User: The target is an XRE family transcriptional regulator from Streptomycetaceae: MTALPDDRELLKMAQRGMTHEEIGNLYGVTKQAVNKRLRALGYSSKPIARAVAELLPWDVEKEHRKALRYVNLRYWMRMQLGDEEVPAVRQRDGRNYAYLLAVKEVVLDYDAATGWSEVPRQPSDGRLAIRWPADAPEPSEEARKALELPEV

The starting minibinder is: QMSVKARAKEALDFLNEYKKKNDLTPNIQEVIEWLKSKLQELINHSSDDSSEASERLLRKLLKLIEVFVQ

A model of the two together, with the target as the first chain:
């Protein structure tokens, strides 16, 4: 007997945003076993990689897109949405940045004229990694999950 | 039983040793320098008696170091 559910159920879990670690914990297997099974089923994280920028409230200028803070934020977001295709080095970079924001008690902020900055957290930021603009639509549930900082 | 000051000194020594043993990217080096600065503040401004605020800060810094060296 395998511990994991059938292919269709497993794919639904991943598509709904459960991480491979969460799935593994639920069924008593390693996240590596879950990842191997999903990869064998053709599951790809490419839609997640493209989608995370669209979850953000900013229209980021081309010259600002290479900033390490922004790159690492997106790696964190991909991991939070269950993207197991992020290379191990990049997983470390994203995780380190998220913990850094949490420990320093700052959020990442963006302005098209001046670029990236880190500013002190306010209560209205909640657990988000970024300053959500007051004039932007409220973040989606998916955006809130992706931008959630770790507890420290 | 160790004070905030003593634990901050141990953490600072660990980070200095870590820097010597590892090839650091610029991003990681910046994080380590920030950590060292905050630990030095604890050393400079803490008595052997710990305050609640100093204990909280130290705990957060130690967590970041733990995550960072994984």
């Amino acid at each position: 007997m395998t511990a994991l559910p059938d292919d269709r159920e497993l794919l639904k879990m991943a598509q709904r945003g459960m991480t491979h670690e969460e799935i593994g914990n639920l069924y008593g297997v390693t996240k590596q076993a879950v990842n191997k099974r999903l990869r064998a089923l053709g599951y790809s994280s490419k839609p997640i990689a493209r989608a995370v920028a669209e979850l953000l409230p900013w229209d980021v200028e081309k010259e600002h897109r290479k900033a390490l803070r922004y790159v690492n934020l997106r790696y964190w977001m991909r991991m939070q949405l269950g993207d197991e295709e992020v290379p191990a080095v990049r997983q470390r970079d994203g995780r380190n940045y998220a913990y850094l924001l949490a420990v320093k008690e700052v959020v990442l902020d963006y302005d098209a004229a001046t670029g990236w900055s880190e500013v002190p957290r306010q209560p209205s930021d909640g657990r988000l990694a970024i300053r959500w603009p007051a004039d932007a639509p409220e973040p989606s549930e998916e955006a809130r999950k992706a931008l959630e900082l770790p507890e420290v | 039983q160790m004070s905030v000051k003593a634990r901050a000194k141990e953490a600072l020594d660990f980070l200095n040793e870590y820097k010597k043993k590892n090839d650091l990217t610029p991003n990681i080096q910046e994080v380590i320098e920030w950590l060292k600065s905050k630990l030095q503040e604890l050393i400079n401004h803490s008595s052997d008696d710990s305050s609640e605020a100093s204990e909280r800060l130290l705990r957060k810094l130690l967590k970041l170091i733990e995550v960072f060296v994984q």

Where do they meet?

Reply: Mainly along the target's helical stretch from Arg92 to Lys104, where Tyr99, Leu100 and Val103 offer nonpolar surface between charged residues. The binder faces it chiefly with its second and third helices. All structures here are computed, and every binding outcome is a prediction drawn from them, not a measurement.

User: Binder Asn27, in helix 2, grazes the target's Leu68 and Asn72. Does N27S favour binding or disfavour it?

Reply: Favours it, by prediction, making this the current lead. Ser27 hydrogen-bonds to target Asn72 and rests against Asp93. Binder Glu30 also gains a salt bridge to target Arg69, and binder Trp34 reaches target Leu100. The shorter side chain may let the helix settle closer.

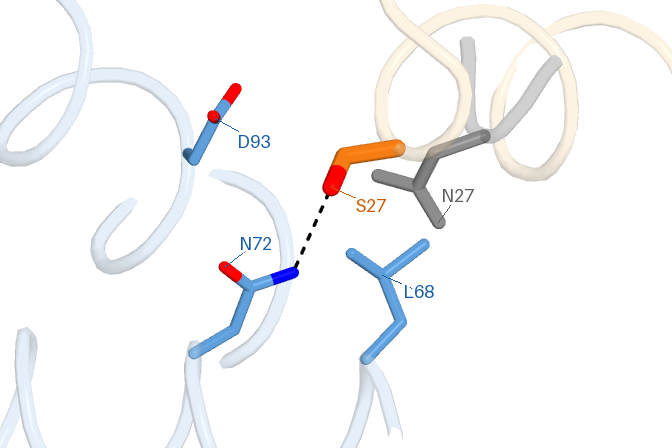
N27S near Leu68, Asn72 and Asp93, with the old side chain gray, the new one orange and target residues blue. Throughout, dashed lines are the polar contacts of just the one model drawn; a bond that most other predictions lack is treated as absent in the text.

User: In helix 3, binder Lys63 lies against target Tyr99. With K63N, would the binder hold on more firmly?

Reply: No, far less firmly, the model predicts. No reliable pose emerges. Asparagine probably lacks the reach to cover the ring, and it suits helices less well.

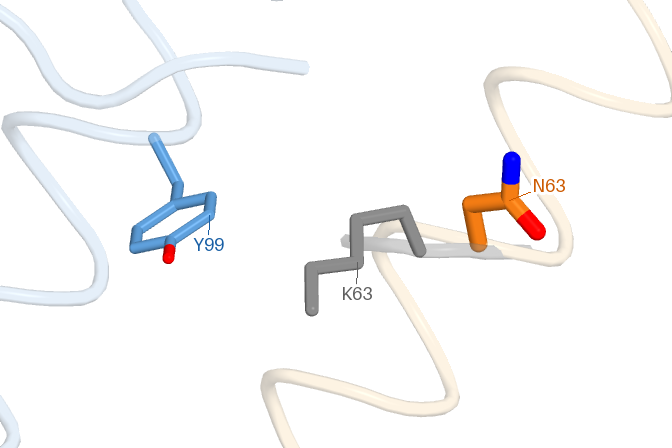
K63N beside target Tyr99.

User: Binder Phe68, late in helix 3, makes a backbone hydrogen bond with target Arg92. Does the F68H mutant hold on as well?

Reply: No, predicted binding is much weaker, with no dependable pose. A backbone bond doesn't explain that, though histidine may be too polar here.

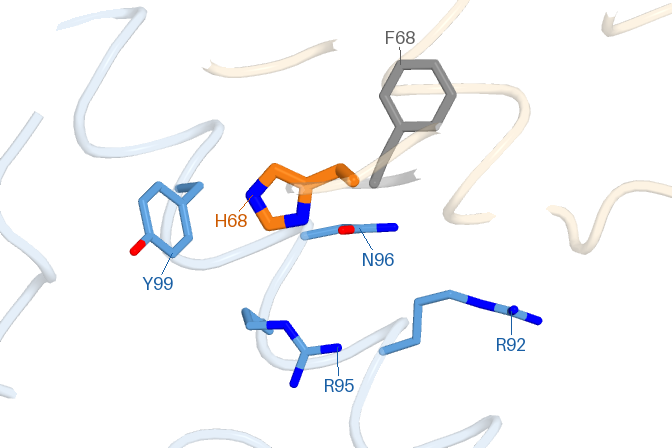
F68H near target Arg92, Arg95, Asn96 and Tyr99.

User: Binder Lys60 touches target Val103 and Val152 and forms a salt bridge with Glu105. Binder Leu64 nestles against target Tyr99, Leu100 and Val103. Does K60M/L64W reduce affinity?

Reply: Yes, predicted affinity falls sharply, and placement becomes uncertain. Methionine cannot form the salt bridge and tryptophan may crowd the interface, but this mutant cannot separate the two.

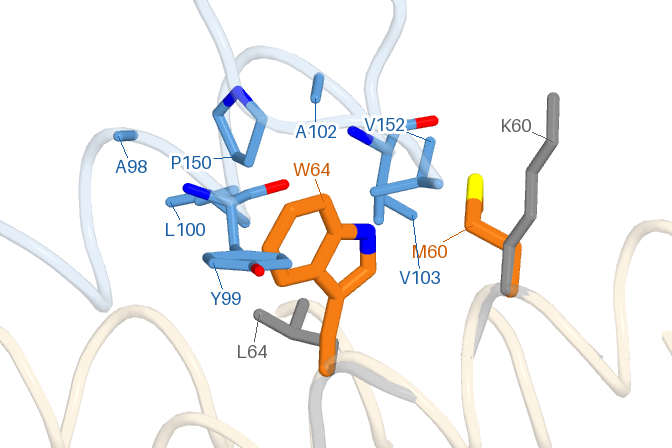
K60M/L64W laid onto the earlier pose, near target Tyr99, Leu100, Val103 and Val152.

User: Binder Tyr18, in helix 1, hydrogen-bonds to target Arg92, while Leu39 in helix 2 makes no lasting contact. Does Y18W/L39F help or hurt?

Reply: It hurts predicted binding. Neither new residue holds the target, and binder Leu64 loses target Val103. The missing tyrosine hydroxyl could matter, as could altered packing around Phe39.

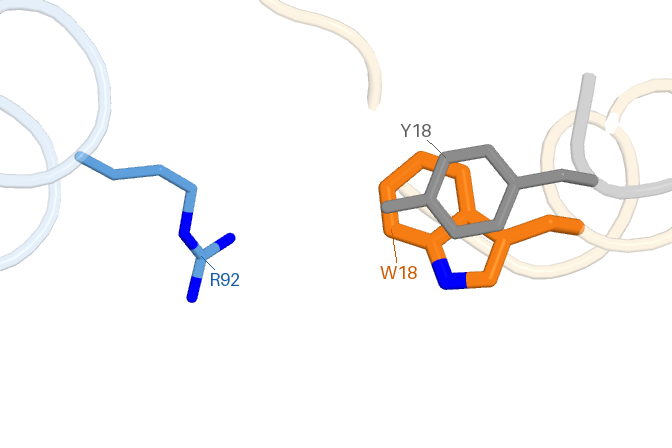
Y18W beside target Arg92.

User: Binder Arg56, in helix 3, has no steady target contact. Would R56D give a firmer hold?

Reply: Yes, firmer in the prediction, and it joins N27S in the current lead. Asp56 makes no steady contact either, so contacts don't explain the gain. A more negative binder might suit this arginine-rich site.

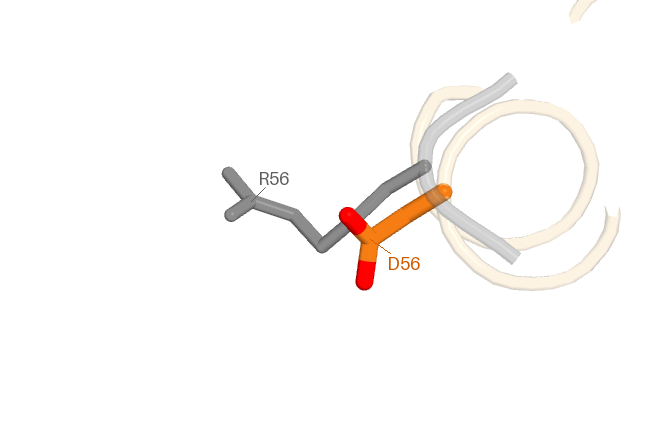
R56D, with no target residue close enough to draw.

User: Binder Lys60 now contacts target Val103 and Glu105, and binder Val67 leans on target Arg95 and Tyr99. Does K60W/V67L hold on as well?

Reply: No, far less well, as modelled. The pose changes: Trp60 meets target Leu68, Arg69, Asn72 and Tyr97, and Leu67 meets Glu118. Added bulk or the lost charge may disfavour the original arrangement.

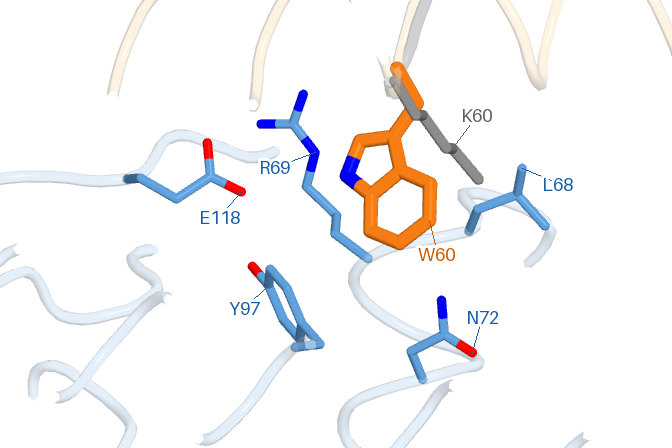
K60W with the old binder laid onto the new pose, near target Leu68, Arg69, Asn72 and Tyr97.

User: Does L64W alone, replacing the leucine against target Tyr99, Leu100 and Val103, reduce affinity?

Reply: Yes, computed affinity drops steeply, with no trustworthy pose. Tryptophan is damaging by itself, probably because it is too large for this spot.

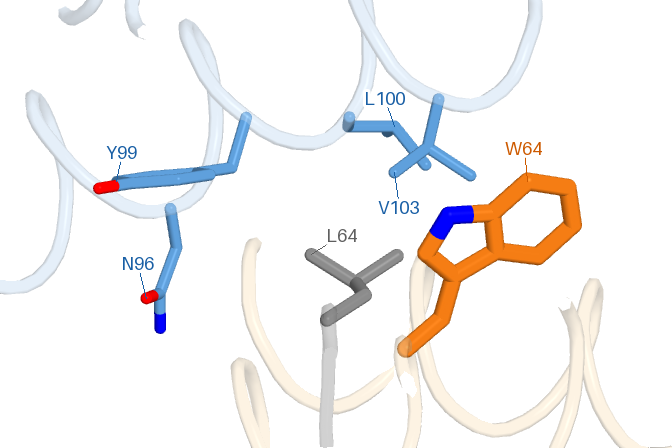
L64W among target Asn96, Tyr99, Leu100 and Val103.

User: Does L64F, a smaller ring against those same residues, favour binding?

Reply: It disfavours predicted binding, though less severely. Phe64 touches target Asn96, Tyr99 and Leu100, but both it and binder Lys60 lose Val103. The ring may prop the helix away from that valine.

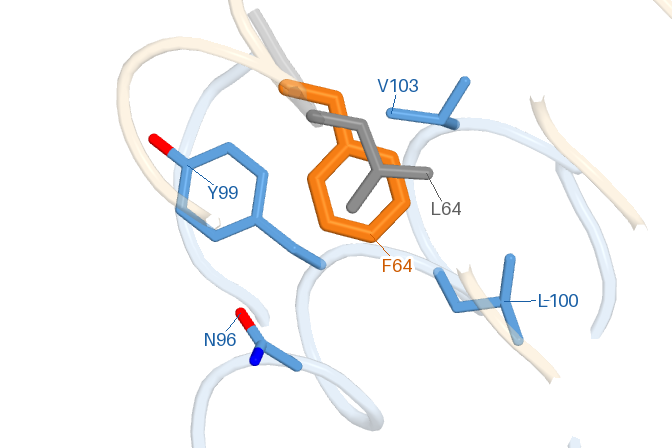
L64F among target Asn96, Tyr99, Leu100 and Val103.

User: Would K60A, shortening the lysine that contacts target Val103 and Glu105, tighten the hold?

Reply: No, the predicted hold is far looser. Ala60 still touches Val103, but the salt bridge is gone, as is binder Phe68's backbone bond to target Arg92. This suggests the long, charged side chain helps anchor helix 3.

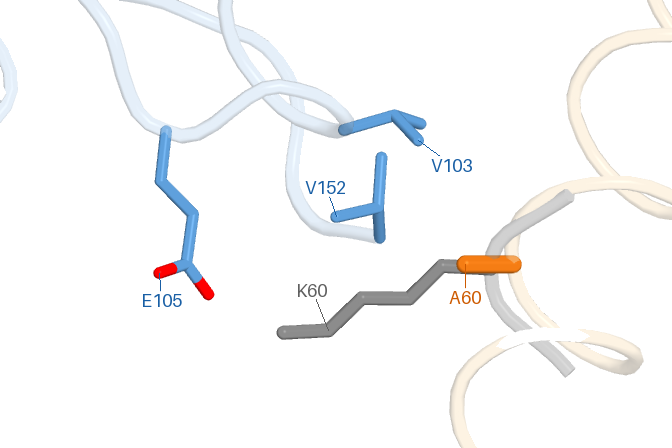
K60A near target Val103, Glu105 and Val152.

User: Next door, binder Arg59 only brushes target Val152. Does R59F hold on as well?

Reply: No, much less well, by prediction. Phe59 finds no steady partner, and the binder's Leu64 and Phe68 lose target Val103 and Arg92, respectively. Helix 3 may shift, though arginine's faint contact doesn't explain so large an effect.

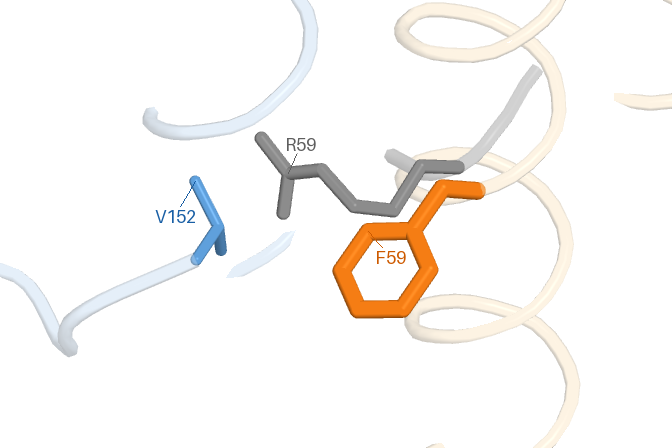
R59F near target Val152.

User: Binder Ser27 contacts target Asn72 and Asp93, and Leu64 sits on the nonpolar patch. Does S27A/L64V reduce affinity?

Reply: Yes, expected affinity falls a long way, and no convincing pose remains. Alanine lacks the hydroxyl and valine has less reach, so either could be responsible.

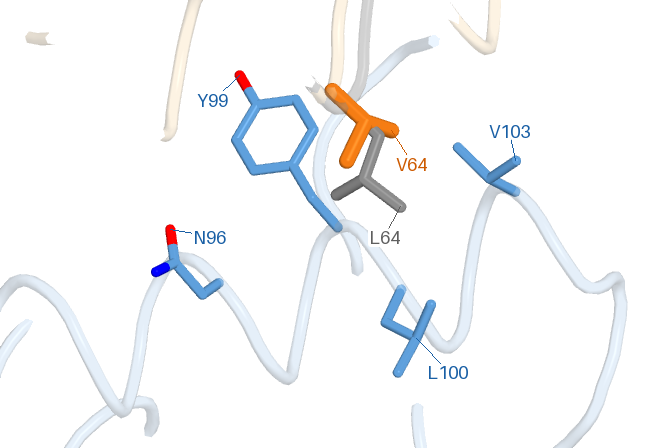
L64V among target Asn96, Tyr99, Leu100 and Val103.

User: Binder Trp34, in helix 2, covers target Leu100, Val103 and Lys104. Does W34Y favour binding or disfavour it?

Reply: Favours it in the model, so the current lead takes it on. Tyr34 keeps Leu100 and Lys104 but gives up Val103, while binder Glu30 gains contact with Leu100. The smaller ring may allow a snugger fit.

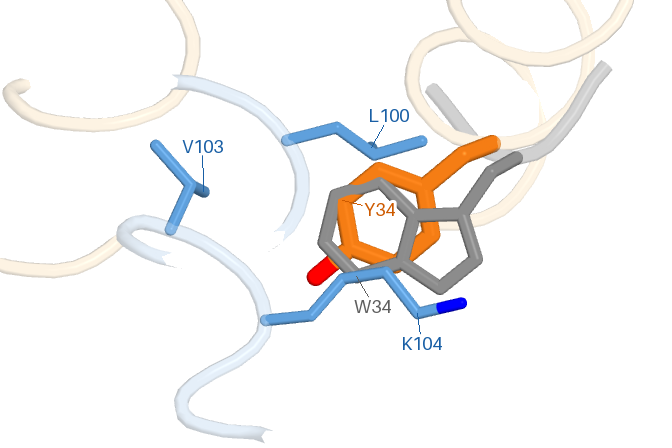
W34Y beside target Leu100, Val103 and Lys104.

User: Binder Leu57, in helix 3, makes no lasting target contact. Would L57R bind more firmly?

Reply: No, about as firmly as before, by prediction, and it isn't kept. Arg57 also stays off the target, so added positive charge is not costly everywhere.

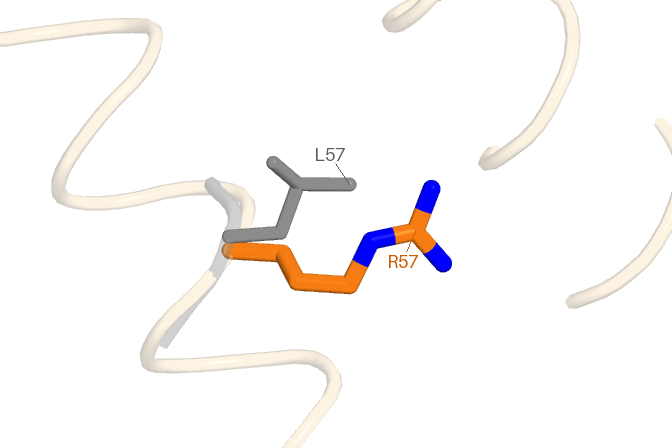
L57R, with no target residue close enough to draw.

User: Binder Pro26, opening helix 2, skims target Leu68. Does P26A hold on as well?

Reply: Yes, about as well in the model, and the current lead keeps proline. Ala26 skims Leu68 too, suggesting this contact contributes little.

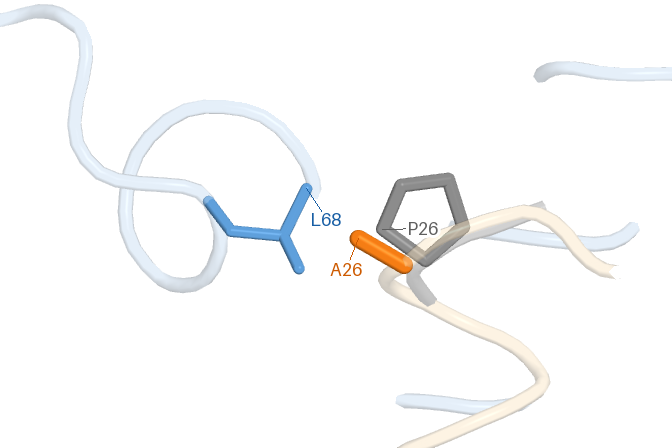
P26A near target Leu68.

User: Does K60Q/V67A reduce affinity, given binder Lys60's contacts with target Val103 and Glu105, and Val67's with Arg95 and Tyr99?

Reply: Yes, predicted affinity is far lower, with no settled pose. Glutamine lacks the charge and alanine offers less packing surface, but their shares are unknown.

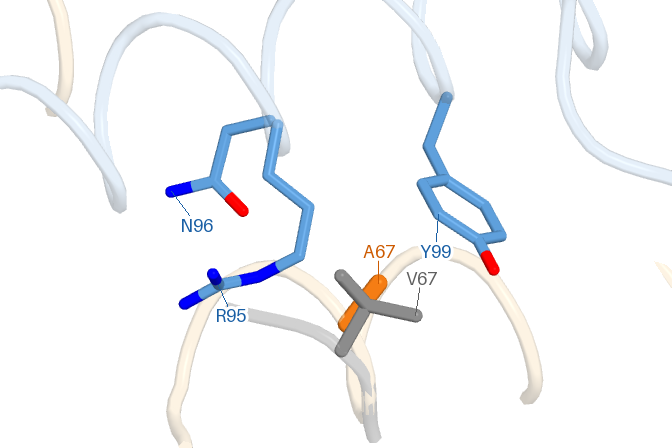
V67A laid onto the earlier pose, near target Arg95, Asn96 and Tyr99.

User: Back at binder Lys63, against target Tyr99, does K63P help or hurt?

Reply: It hurts predicted binding badly. Pro63 still touches Tyr99, but binder Lys60 loses target Val103, and binder Val67 trades Arg95 and Tyr99 for Asn96. Proline probably distorts the helix. Like asparagine, it is shorter than lysine and a poorer helix former.

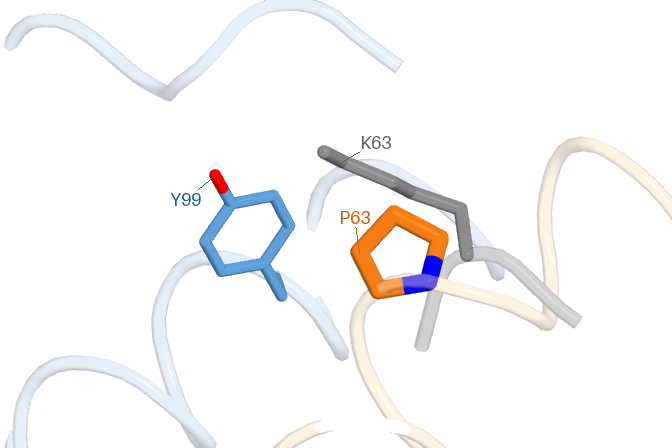
K63P beside target Tyr99.

User: With binder Arg59 brushing target Val152, and Val67 against Arg95 and Tyr99, would R59V/V67Y hold more firmly?

Reply: No, far less firmly, as computed, and the pose is unresolved. Tyrosine may crowd the target, but replacing Arg59 was already costly once, so the cause is unclear.

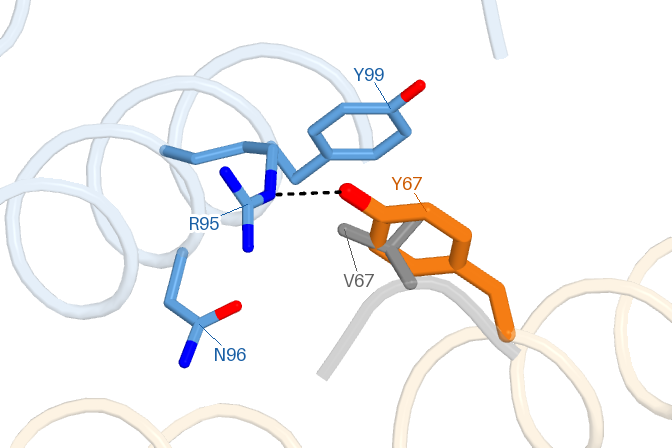
V67Y near target Arg95, Asn96 and Tyr99.

User: Binder Thr25, in a loop, hydrogen-bonds to target Asp93, and Phe68 now only grazes target Arg92 and Asn96. Does T25N/F68M hold on as well?

Reply: Yes, and even better, by prediction, so both substitutions are kept. Asn25 retains the hydrogen bond and Met68 grazes the same pair. Contacts don't explain the gain, and neither substitution can be credited alone.

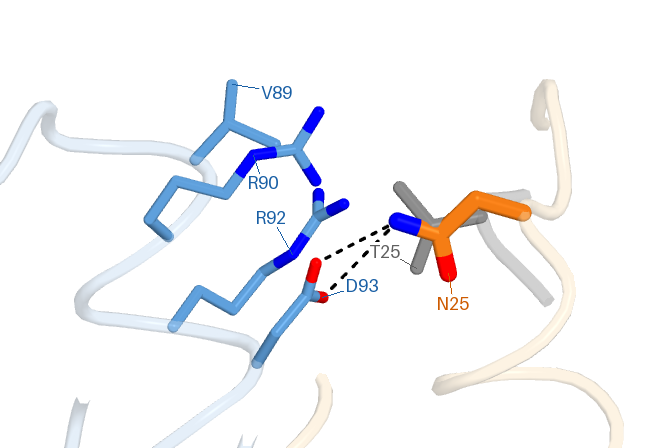
T25N near target Val89, Arg90, Arg92 and Asp93.

User: Which design is best overall?

Reply: The T25N/N27S/W34Y/R56D/F68M mutant, with a confidently modelled interface and far better predicted binding than the start: QMSVKARAKEALDFLNEYKKKNDLNPSIQEVIEYLKSKLQELINHSSDDSSEASEDLLRKLLKLIEVMVQ

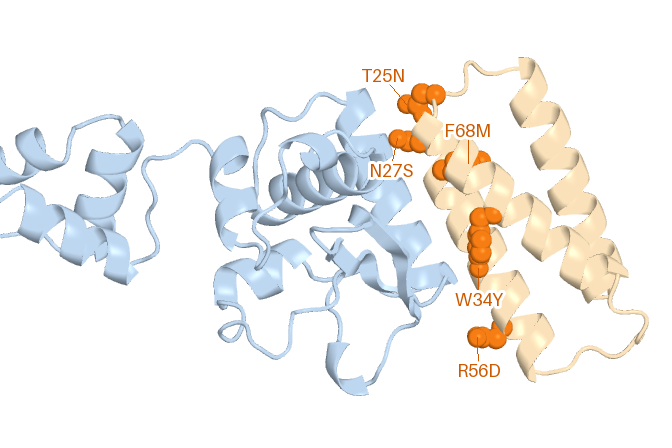
The final complex, with the target pale blue, the binder pale orange and side chains that differ from the start as orange spheres.

User: What does this target want from a binder?

Reply: The predictions favour an unbroken helix 3 across the target's Tyr99, Leu100 and Val103. On the binder, that means a medium aliphatic leucine at 64, a lysine at 60 reaching target Glu105, and a long, helix-friendly residue at 63 against target Tyr99. Val67 completes this face, though it was never changed alone.

On the binder's second helix, they favour a small hydrogen-bonding serine at 27 for target Asn72, and tyrosine over tryptophan at 34 for target Leu100 and Lys104. Binder Glu30 pairs with target Arg69, although it also lies near the like-charged Glu118. Binder Ile28 rests on target Arg92, and loop residue Asn25 bonds to target Asp93. Aspartate at binder position 56 is favoured without direct contact.

They argue against aromatic rings at binder positions 59 and 64, histidine at 68, asparagine or proline at 63, and losing the lysine at 60.